Scientist: Our starting design is a nanobody against a tetratricopeptide repeat protein from Actinomycetes.

Target: MFNPDVISSLALDWTGDPYGRFRWAEGLFAQKKYREAARELQALIAEVSDDLDVRHGLLDARLLLARAQYHAAHLTRAEETCRQILADHPTEAYAALLLGRSLERQSRRDEAALVMARARALGAEV

Starting nanobody: QVQLQESGGGLVQAGGSLRLSCAASGRSLSFANMGWYRQAPGKERELVATIRPGGLTGYADSVRGRFTIARDNAKNTVYLQMNSLNPEDTAVYYCNALYEDIFTDAEEEYWGQGTQVTVSS

The two are predicted to dock like this:
């Protein structure tokens, strides 16, 4: 039973099924079902067109996907997701932080250090 | 530690508008899931509106179309614009900040002290 808590916010407007699917993925993530959350989020994101307004509204979904991939130890995918976020949102500190940590877990310390410095400059607490 | 301070409550006639503010100190709100909750006398606290770090918002059915949540990261402040108020909106309104550690998923939750909104007929 999803209530369409659809917003008329100034920046974002998800309606209908996509918002409900995002909420479902949040629930899966909260239950630590990281693979399942990632699968749902990937499907949601892949079904979205290149519509500029919808793509900008995907930031929270893409951030949650990257977190889910990170926790599922899918580090190469988490890295790729973070880089895609940063291509569209160069000042997104959480994506930079998560990218840096993903690189550290892959033992790529020099590369991680650069990204972690970027995250700190953007205001992330490390 | 994070401290949240609500303001902007008061007495307003039905059909009127109010804008609540929630100013934070101690940590940036840009990384928090922010929410407004309300509690009327004798009722359970209920979620009114949320805004996520990427800007995605959600609203309770009872306020959709009338209330708007917004965040100003430069002022470290979240707002709730409340239009077309009716007596059922009378409640104490609370600001909530939920920080999740993105690596451990540990949660830190903070609440404001609340601001009273009273809507008269």
């Amino acid at each position: 039973m999803f209530n369409p808590d659809v917003i008329s916010s100034l920046a974002l407007d998800w309606t209908g099924d996509p918002y409900g699917r995002f909420r479902w993925a949040e629930g899966l993530f909260a239950q630590k079902k990281y693979r399942e959350a990632a699968r749902e989020l990937q499907a949601l994101i892949a079904e979205v067109s290149d519509d500029l307004d919808v793509r900008h509204g995907l930031l929270d979904a893409r951030l949650l996907l990257a977190r889910a991939q990170y926790h599922a130890a899918h580090l190469t995918r988490a890295e790729e997701t973070c880089r895609q976020i940063l291509a569209d949102h160069p000042t997104e500190a959480y994506a930079a932080l998560l990218l840096g940590r993903s690189l550290e877990r892959q033992s790529r310390r020099d590369e991680a250090a650069l990204v972690m410095a970027r995250a700190r400059a953007l205001g992330a607490e490390v | 530690q994070v401290q949240l301070q609500e303001s902007g409550g008061g007495l307003v006639q039905a059909g009127g508008s109010l804008r609540l503010s929630c100013a934070a100190s101690g940590r940036s709100l840009s990384f928090a899931n922010m929410g407004w909750y309300r509690q009327a006398p004798g009722k359970e606290r209920e979620l009114v509106a949320t805004i996520r770090p990427g800007g995605l918002t959600g609203y309770a059915d009872s306020v959709r179309g009338r209330f708007t949540i917004a965040r100003d990261n430069a002022k470290n402040t979240v707002y709730l614009q409340m239009n077309s108020l009716n007596p059922e909106d009378t409640a104490v309104y609370y600001c909530n900040a939920l920080y999740e550690d993105i690596f451990t998923d540990a949660e830190e939750e903070y609440w404001g002290q609340g601001t009273q909104v009273t809507v008269s007929s």

Numbering is sequential along each chain, without an antibody scheme. How does the nanobody sit?

Colleague: All the structures and binding outcomes here are computed, not measured. The three binding loops lie across a mostly helical surface. In CDR1, R27 forms a salt bridge with target E125, and F31 rests against target A93, Y94, G123 and A124. In CDR2, R52 pairs with target E26, while the backbone of G54, G55 and L56 hydrogen-bonds to target D60. In CDR3, E100 and D105 pair with target R67, and I102 and F103 cover target L97 and L98.

Scientist: What does P53→I do in CDR2?

Colleague: It comes out ahead in the prediction and becomes the baseline. Proline only grazes target D60, whereas isoleucine lies against target Y94 as the nanobody repositions. Covering an aromatic ring with a nonpolar side chain plausibly helps, as may gaining the backbone NH that proline lacks.

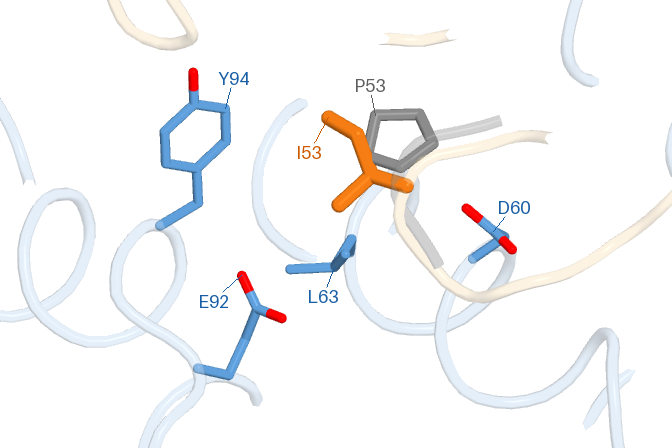
P53→I near target D60, L63, E92 and Y94, with the old side chain gray, the new one orange and target residues blue. Here and below, any dashes link polar atoms that lie close in one sampled model; some don't hold up in repeat predictions, and the text doesn't count them.

Scientist: And I53→K at the same position?

Colleague: Computed binding is about level, so isoleucine stays. With some repositioning, lysine keeps the contact with target Y94 and adds L63. Its long hydrocarbon stem can probably stand in for isoleucine.

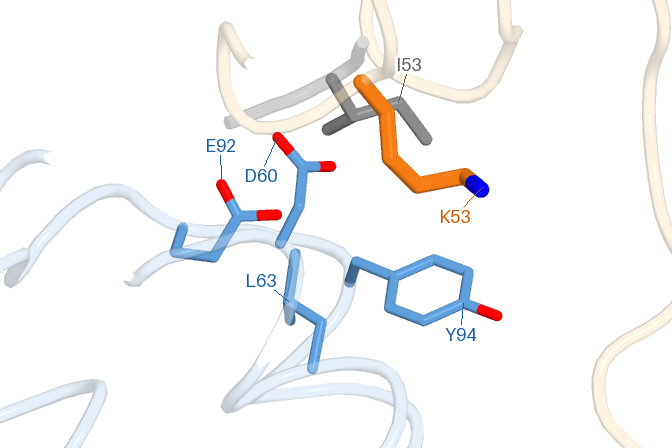
I53→K beside target D60, L63, E92 and Y94.

Scientist: What about F103→I in CDR3?

Colleague: That is predicted to be advantageous, and it joins the baseline. Phenylalanine touches target Y70, L97, L98 and R101, with a backbone hydrogen bond to H71. Isoleucine keeps only R101. The contacts don't explain the gain, though they suggest that a ring is unnecessary here.

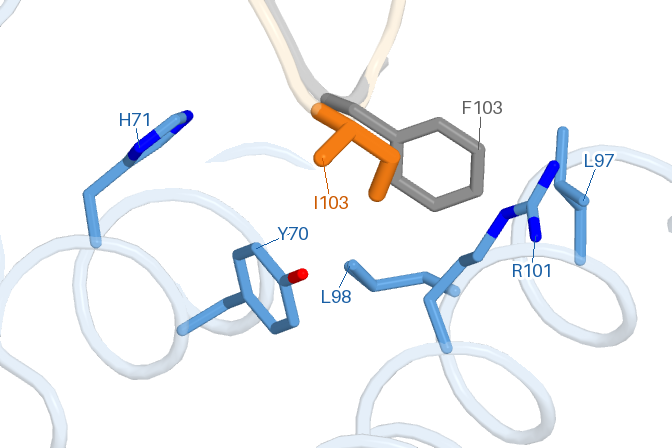
F103→I with target Y70, H71, L97, L98 and R101.

Scientist: How does L56→V fare in CDR2?

Colleague: Computed binding goes down, and we keep leucine. Both residues meet target Y19, F22 and D60 and bond to D60 through the backbone. The nanobody shifts, bringing its R52 against target Y19 and its I53 against target L63. Shorter valine may fill the space less snugly, but the contacts show no clear cause.

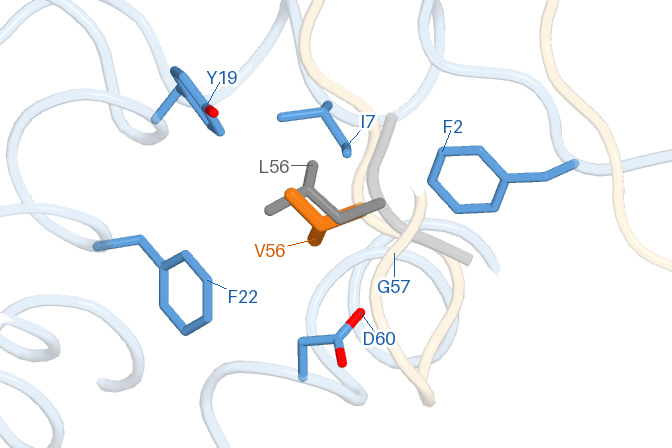
L56→V among target residues including Y19, F22 and D60.

Scientist: Next is S28→N/T57→A/I103→M, a mutation in each loop.

Colleague: This mutant comes out ahead in the prediction, and all three mutations carry forward. Serine only skims target G123, while N28 hydrogen-bonds to that residue's backbone and, through its own backbone, to target E125. A57 trades a faint touch on target Y19 for a backbone-to-backbone bond with L12. M103 still leans on target R101. As the nanobody resettles, I102 gains target Y70 and R101, and D105 loses its bond to target H71. The new hydrogen bonds may help, but no mutation can be credited alone.

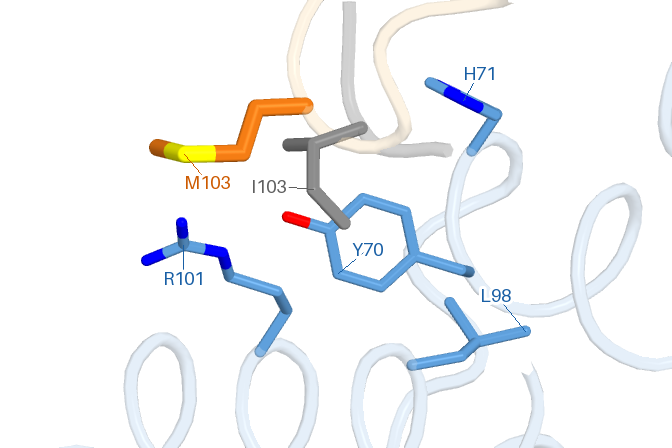
I103→M near target Y70, H71, L98 and R101.

Scientist: Does G26→Q in CDR1 change anything?

Colleague: The prediction is essentially unchanged, and glycine remains. Either residue just brushes target E125, so the added amide seems to find no partner.

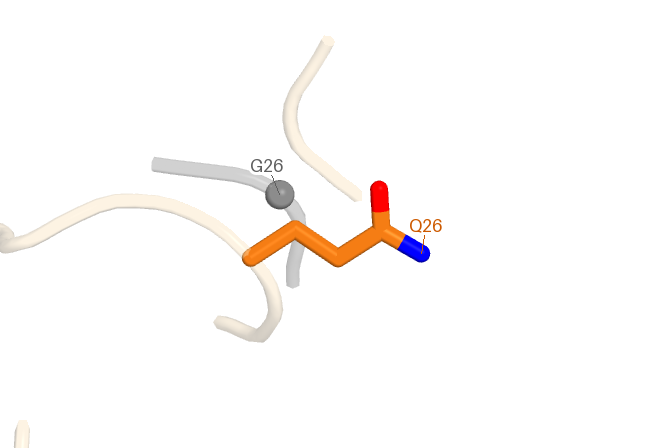
G26→Q, with no target residue close enough to be drawn.

Scientist: What happens with F31→Y, also in CDR1?

Colleague: Computed binding goes down sharply, so F31 stays. Tyrosine keeps target G123 and A124 and hydrogen-bonds to the G123 backbone, but loses A93, Y94 and L97. The nanobody's N28 also loses its bond to target E125, and I102 leaves target Y70 and R101. The hydroxyl probably keeps the ring from settling into this largely nonpolar site.

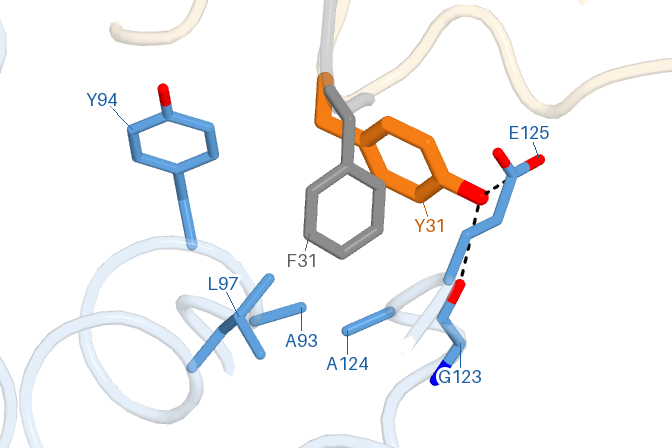
F31→Y with target A93, Y94, L97, G123, A124 and E125.

Scientist: And R52→M in CDR2?

Colleague: It falls behind the baseline in the prediction. Arginine forms a salt bridge with target E26 and both touches and hydrogen-bonds to Y19. Methionine retains only target F22 and D60, and the nanobody moves. Those polar interactions appear to be worth more than relief from the like charge of target R23 nearby.

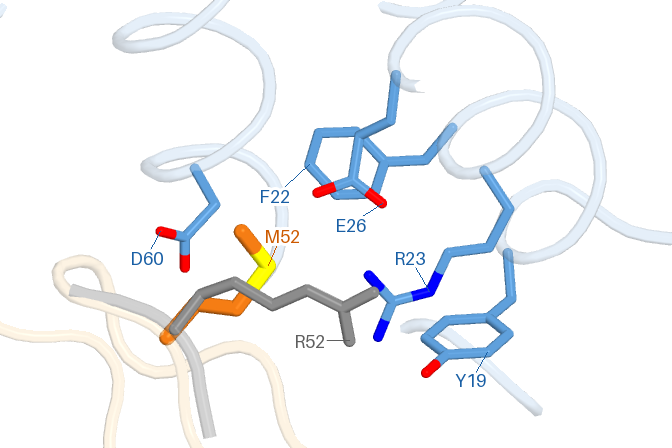
R52→M beside target Y19, F22, R23, E26 and D60.

Scientist: How about R52→I?

Colleague: That is predicted to be very damaging, so arginine stays. Isoleucine also keeps target F22 and D60 while giving up E26 and Y19. In addition, the nanobody's I53 loses its backbone bond to target D60, and D105 leaves target F29. A short, branched side chain may disturb the loop more than flexible methionine does.

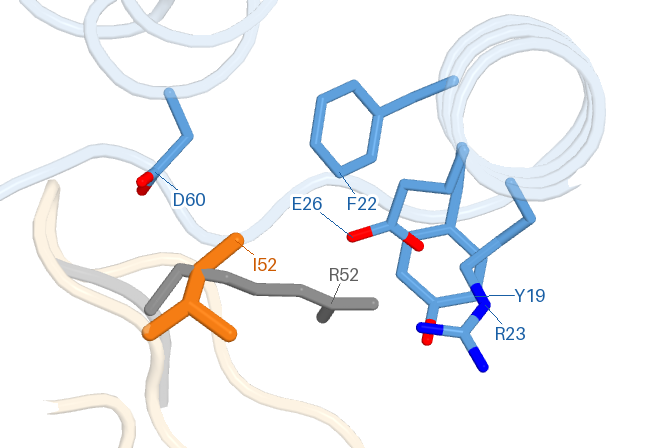
R52→I beside target Y19, F22, R23, E26 and D60.

Scientist: Further along that loop, what does G54→Y give?

Colleague: A large drop in computed binding, and glycine is retained. Tyrosine keeps the backbone bond to target D60, lies against L59, D60 and E92, and hydrogen-bonds to E92. Over in CDR1, however, R27 loses target E125 and N28 its bond to target G123. Accommodating the ring may cost the nanobody its fit elsewhere.

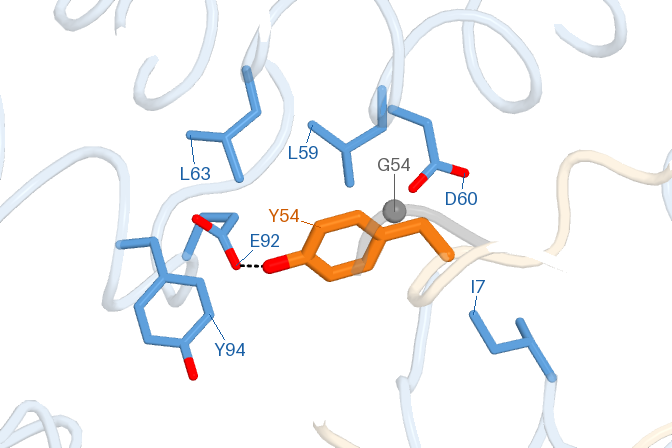
G54→Y among target residues including L59, D60, E92 and Y94.

Scientist: What of I53→R/A57→I/E100→Y, across CDR2 and CDR3?

Colleague: It comes out far behind in the prediction, and none of it is kept. R53 still meets target Y94 and gains a salt bridge with E92, but loses the backbone bond to D60. I57 loses the bond to target L12. Y100 rests against target R67 but cannot pair with its charge as glutamate does. The nanobody shifts, and N28 loses its hydrogen bonds. Any of the three mutations could be responsible.

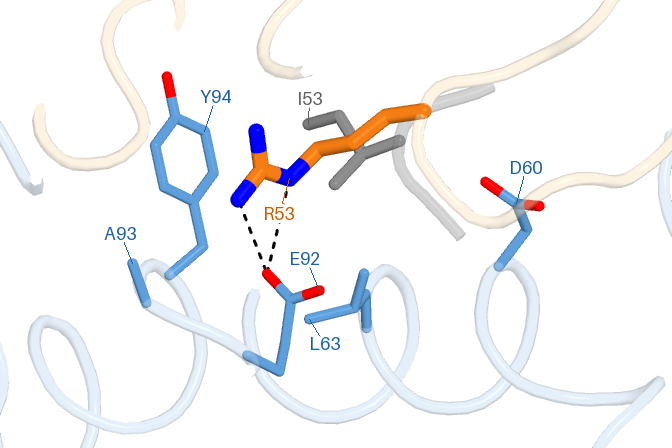
I53→R near target D60, L63, E92, A93 and Y94.

Scientist: Suppose we restore the original residue with I53→P.

Colleague: Computed binding goes down steeply, so the baseline holds. Proline loses target Y94 and, having no backbone NH to donate, the hydrogen bond to D60. That agrees with the earlier comparison of these residues.

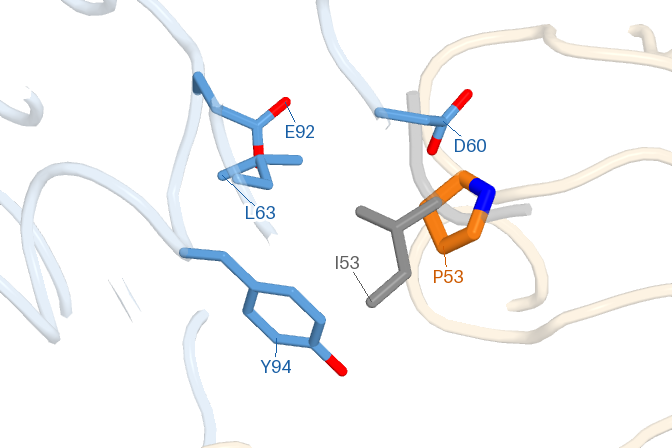
I53→P with target D60, L63, E92 and Y94.

Scientist: And N28→T/M103→F/T104→S, in CDR1 and CDR3?

Colleague: This mutant is predicted to be damaging and is set aside. T28 has no lasting contact, forfeiting the bonds to target G123 and E125. F103 adds target Y70 and L98, but its neighbour I102 loses those same residues, so the two may compete for space. S104, like threonine, hardly reaches the target. A new salt bridge from D105 to target K32 evidently doesn't compensate, and the mutations' separate effects remain unknown.

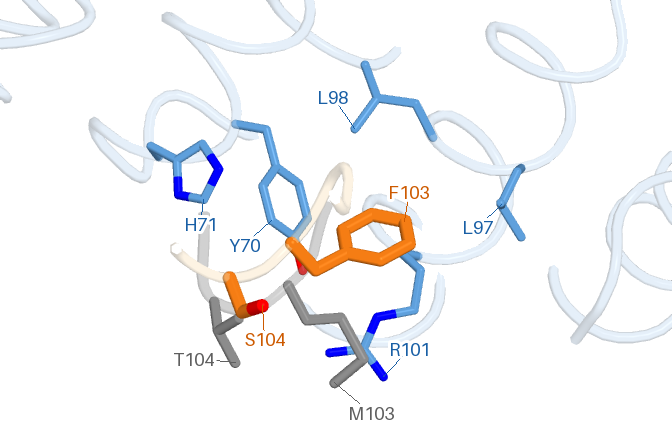
M103→F/T104→S near target Y70, H71, L97, L98 and R101.

Scientist: Back in CDR2, what about I53→S?

Colleague: The prediction puts it far behind, and isoleucine remains. Serine loses target Y94 and the backbone bond to D60, and the nanobody's N28 loses its hydrogen bonds too. Serine has a backbone NH, so that alone is not enough. Isoleucine and lysine both reach target Y94, which suggests that side-chain reach matters.

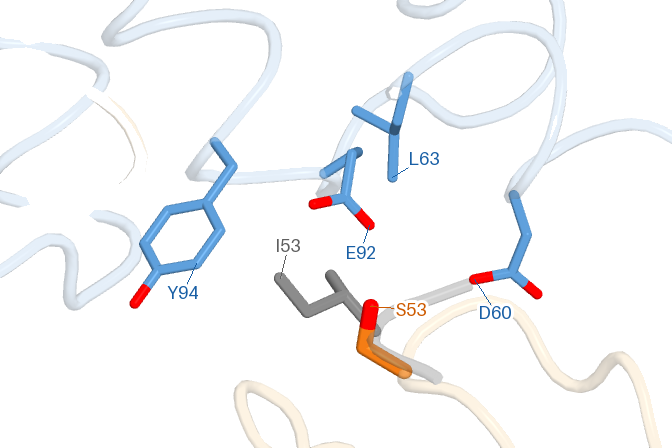
I53→S with target D60, L63, E92 and Y94.

Scientist: How does F31→V do in CDR1?

Colleague: Computed binding goes down, though less than with tyrosine, and we keep phenylalanine. Valine holds target Y94 and A124 but loses A93, L97 and G123. It is suitably nonpolar, but probably too small to span the site.

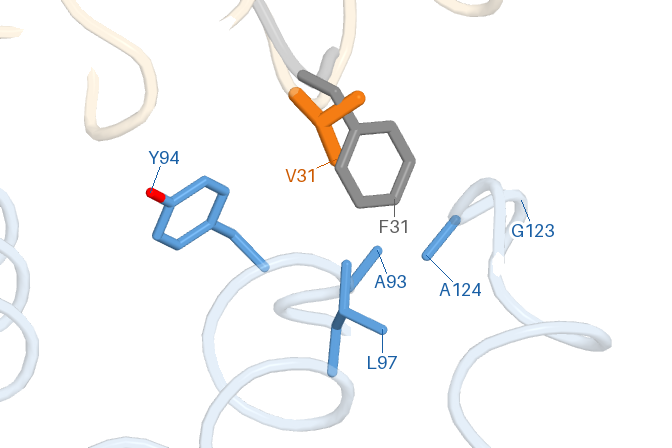
F31→V among target A93, Y94, L97, G123 and A124.

Scientist: And I102→L in CDR3?

Colleague: It is predicted to be tolerated, with no clear gain, so I102 stays. Leucine keeps target Y70, L97, L98 and R101, drops Y94, and moves its backbone bond from H71 to Y70. The nanobody's E100 gains a bond to target H71, while R27 loses target E125. This patch seems to accept either aliphatic shape.

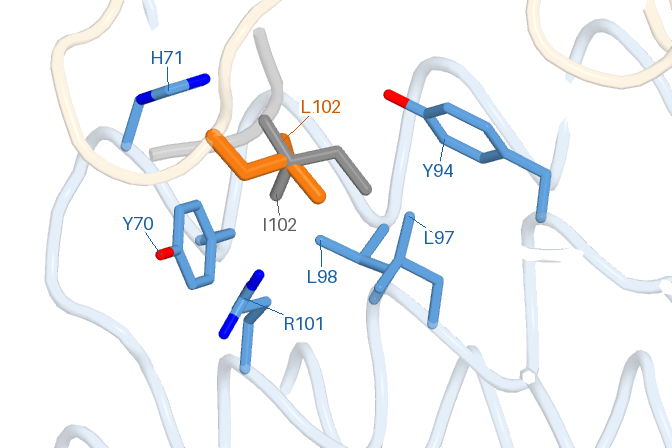
I102→L with target Y70, H71, Y94, L97, L98 and R101.

Scientist: What does I53→V/G54→V/G55→P do to CDR2?

Colleague: It is predicted to be severely damaging and is not adopted. In the baseline, all three positions bond to target D60 through the backbone, and G55 also bonds to target L12. The mutant has no reliable placement, so its contacts cannot be read. Valine and proline restrict the backbone much more than glycine and may distort the turn, though no single mutation can be blamed.

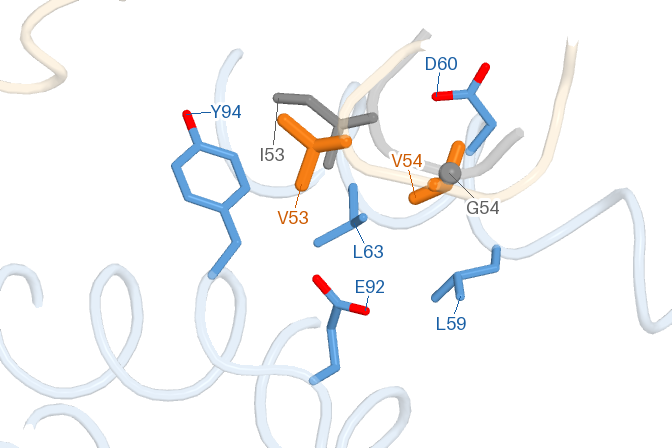
I53→V/G54→V near target L59, D60, L63, E92 and Y94.

Scientist: And E100→D/I102→P/D105→E in CDR3?

Colleague: Computed binding stays about even, leaving the baseline in place. D100 keeps the salt bridge with target R67 and adds hydrogen bonds to H71 and Y94. P102 covers the same patch as isoleucine but loses the backbone bond to target H71. E105 gives up target F29, Y34, H71 and R67, and only grazes R101. Gains and losses may cancel.

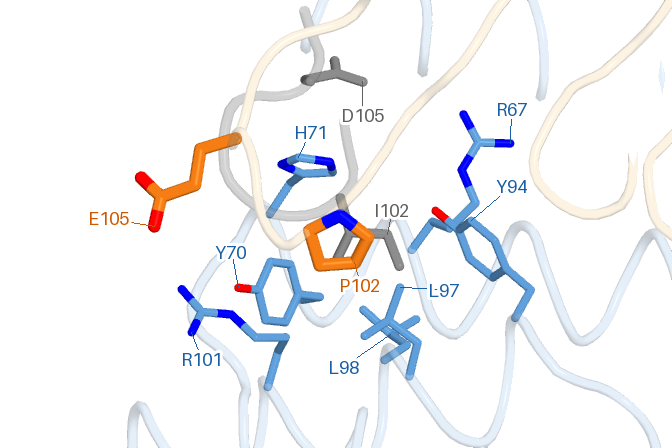
I102→P/D105→E with target residues including R67, Y70, H71 and R101.

Scientist: Which design is best overall?

Colleague: The one carrying S28→N/P53→I/T57→A/F103→M, which comes out far ahead of the start in the prediction. Its modelled interface is confident and includes framework contacts, with R64 pairing with target D13, and R71, D72 and Y79 meeting target S9, S8 and V6, respectively.

Final nanobody: QVQLQESGGGLVQAGGSLRLSCAASGRNLSFANMGWYRQAPGKERELVATIRIGGLAGYADSVRGRFTIARDNAKNTVYLQMNSLNPEDTAVYYCNALYEDIMTDAEEEYWGQGTQVTVSS

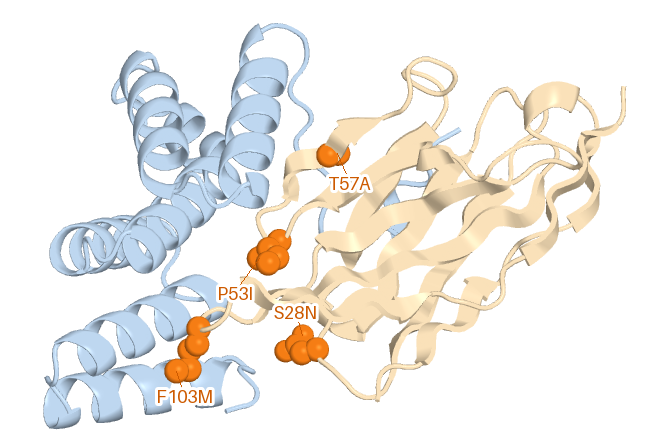
The final complex, with the target pale blue, the nanobody pale orange and side chains that differ from the start as orange spheres.

Scientist: So what does this target want from a binder?

Colleague: In CDR1, the predictions favor phenylalanine at 31, spanning target A93, Y94, L97 and A124. In CDR2, they favor arginine at 52 for target E26 and Y19, isoleucine or lysine at 53 to reach target Y94, and leucine at 56 against target Y19 and F22. Between these, they favor the glycine turn whose backbone bonds to target D60.

In CDR3, the favored designs have an aliphatic residue at 102 over target L97 and L98, a nonaromatic hydrophobic residue at 103, and an acidic partner for target R67. N28, A57 and M103 are supported only as a set.

The predictions argue against tyrosine or valine at 31, a nonpolar replacement at 52, proline or serine at 53, bulk at 54 and valine at 56. They favor preserving the fit of all three loops together, since extra contacts in one can come with losses in another.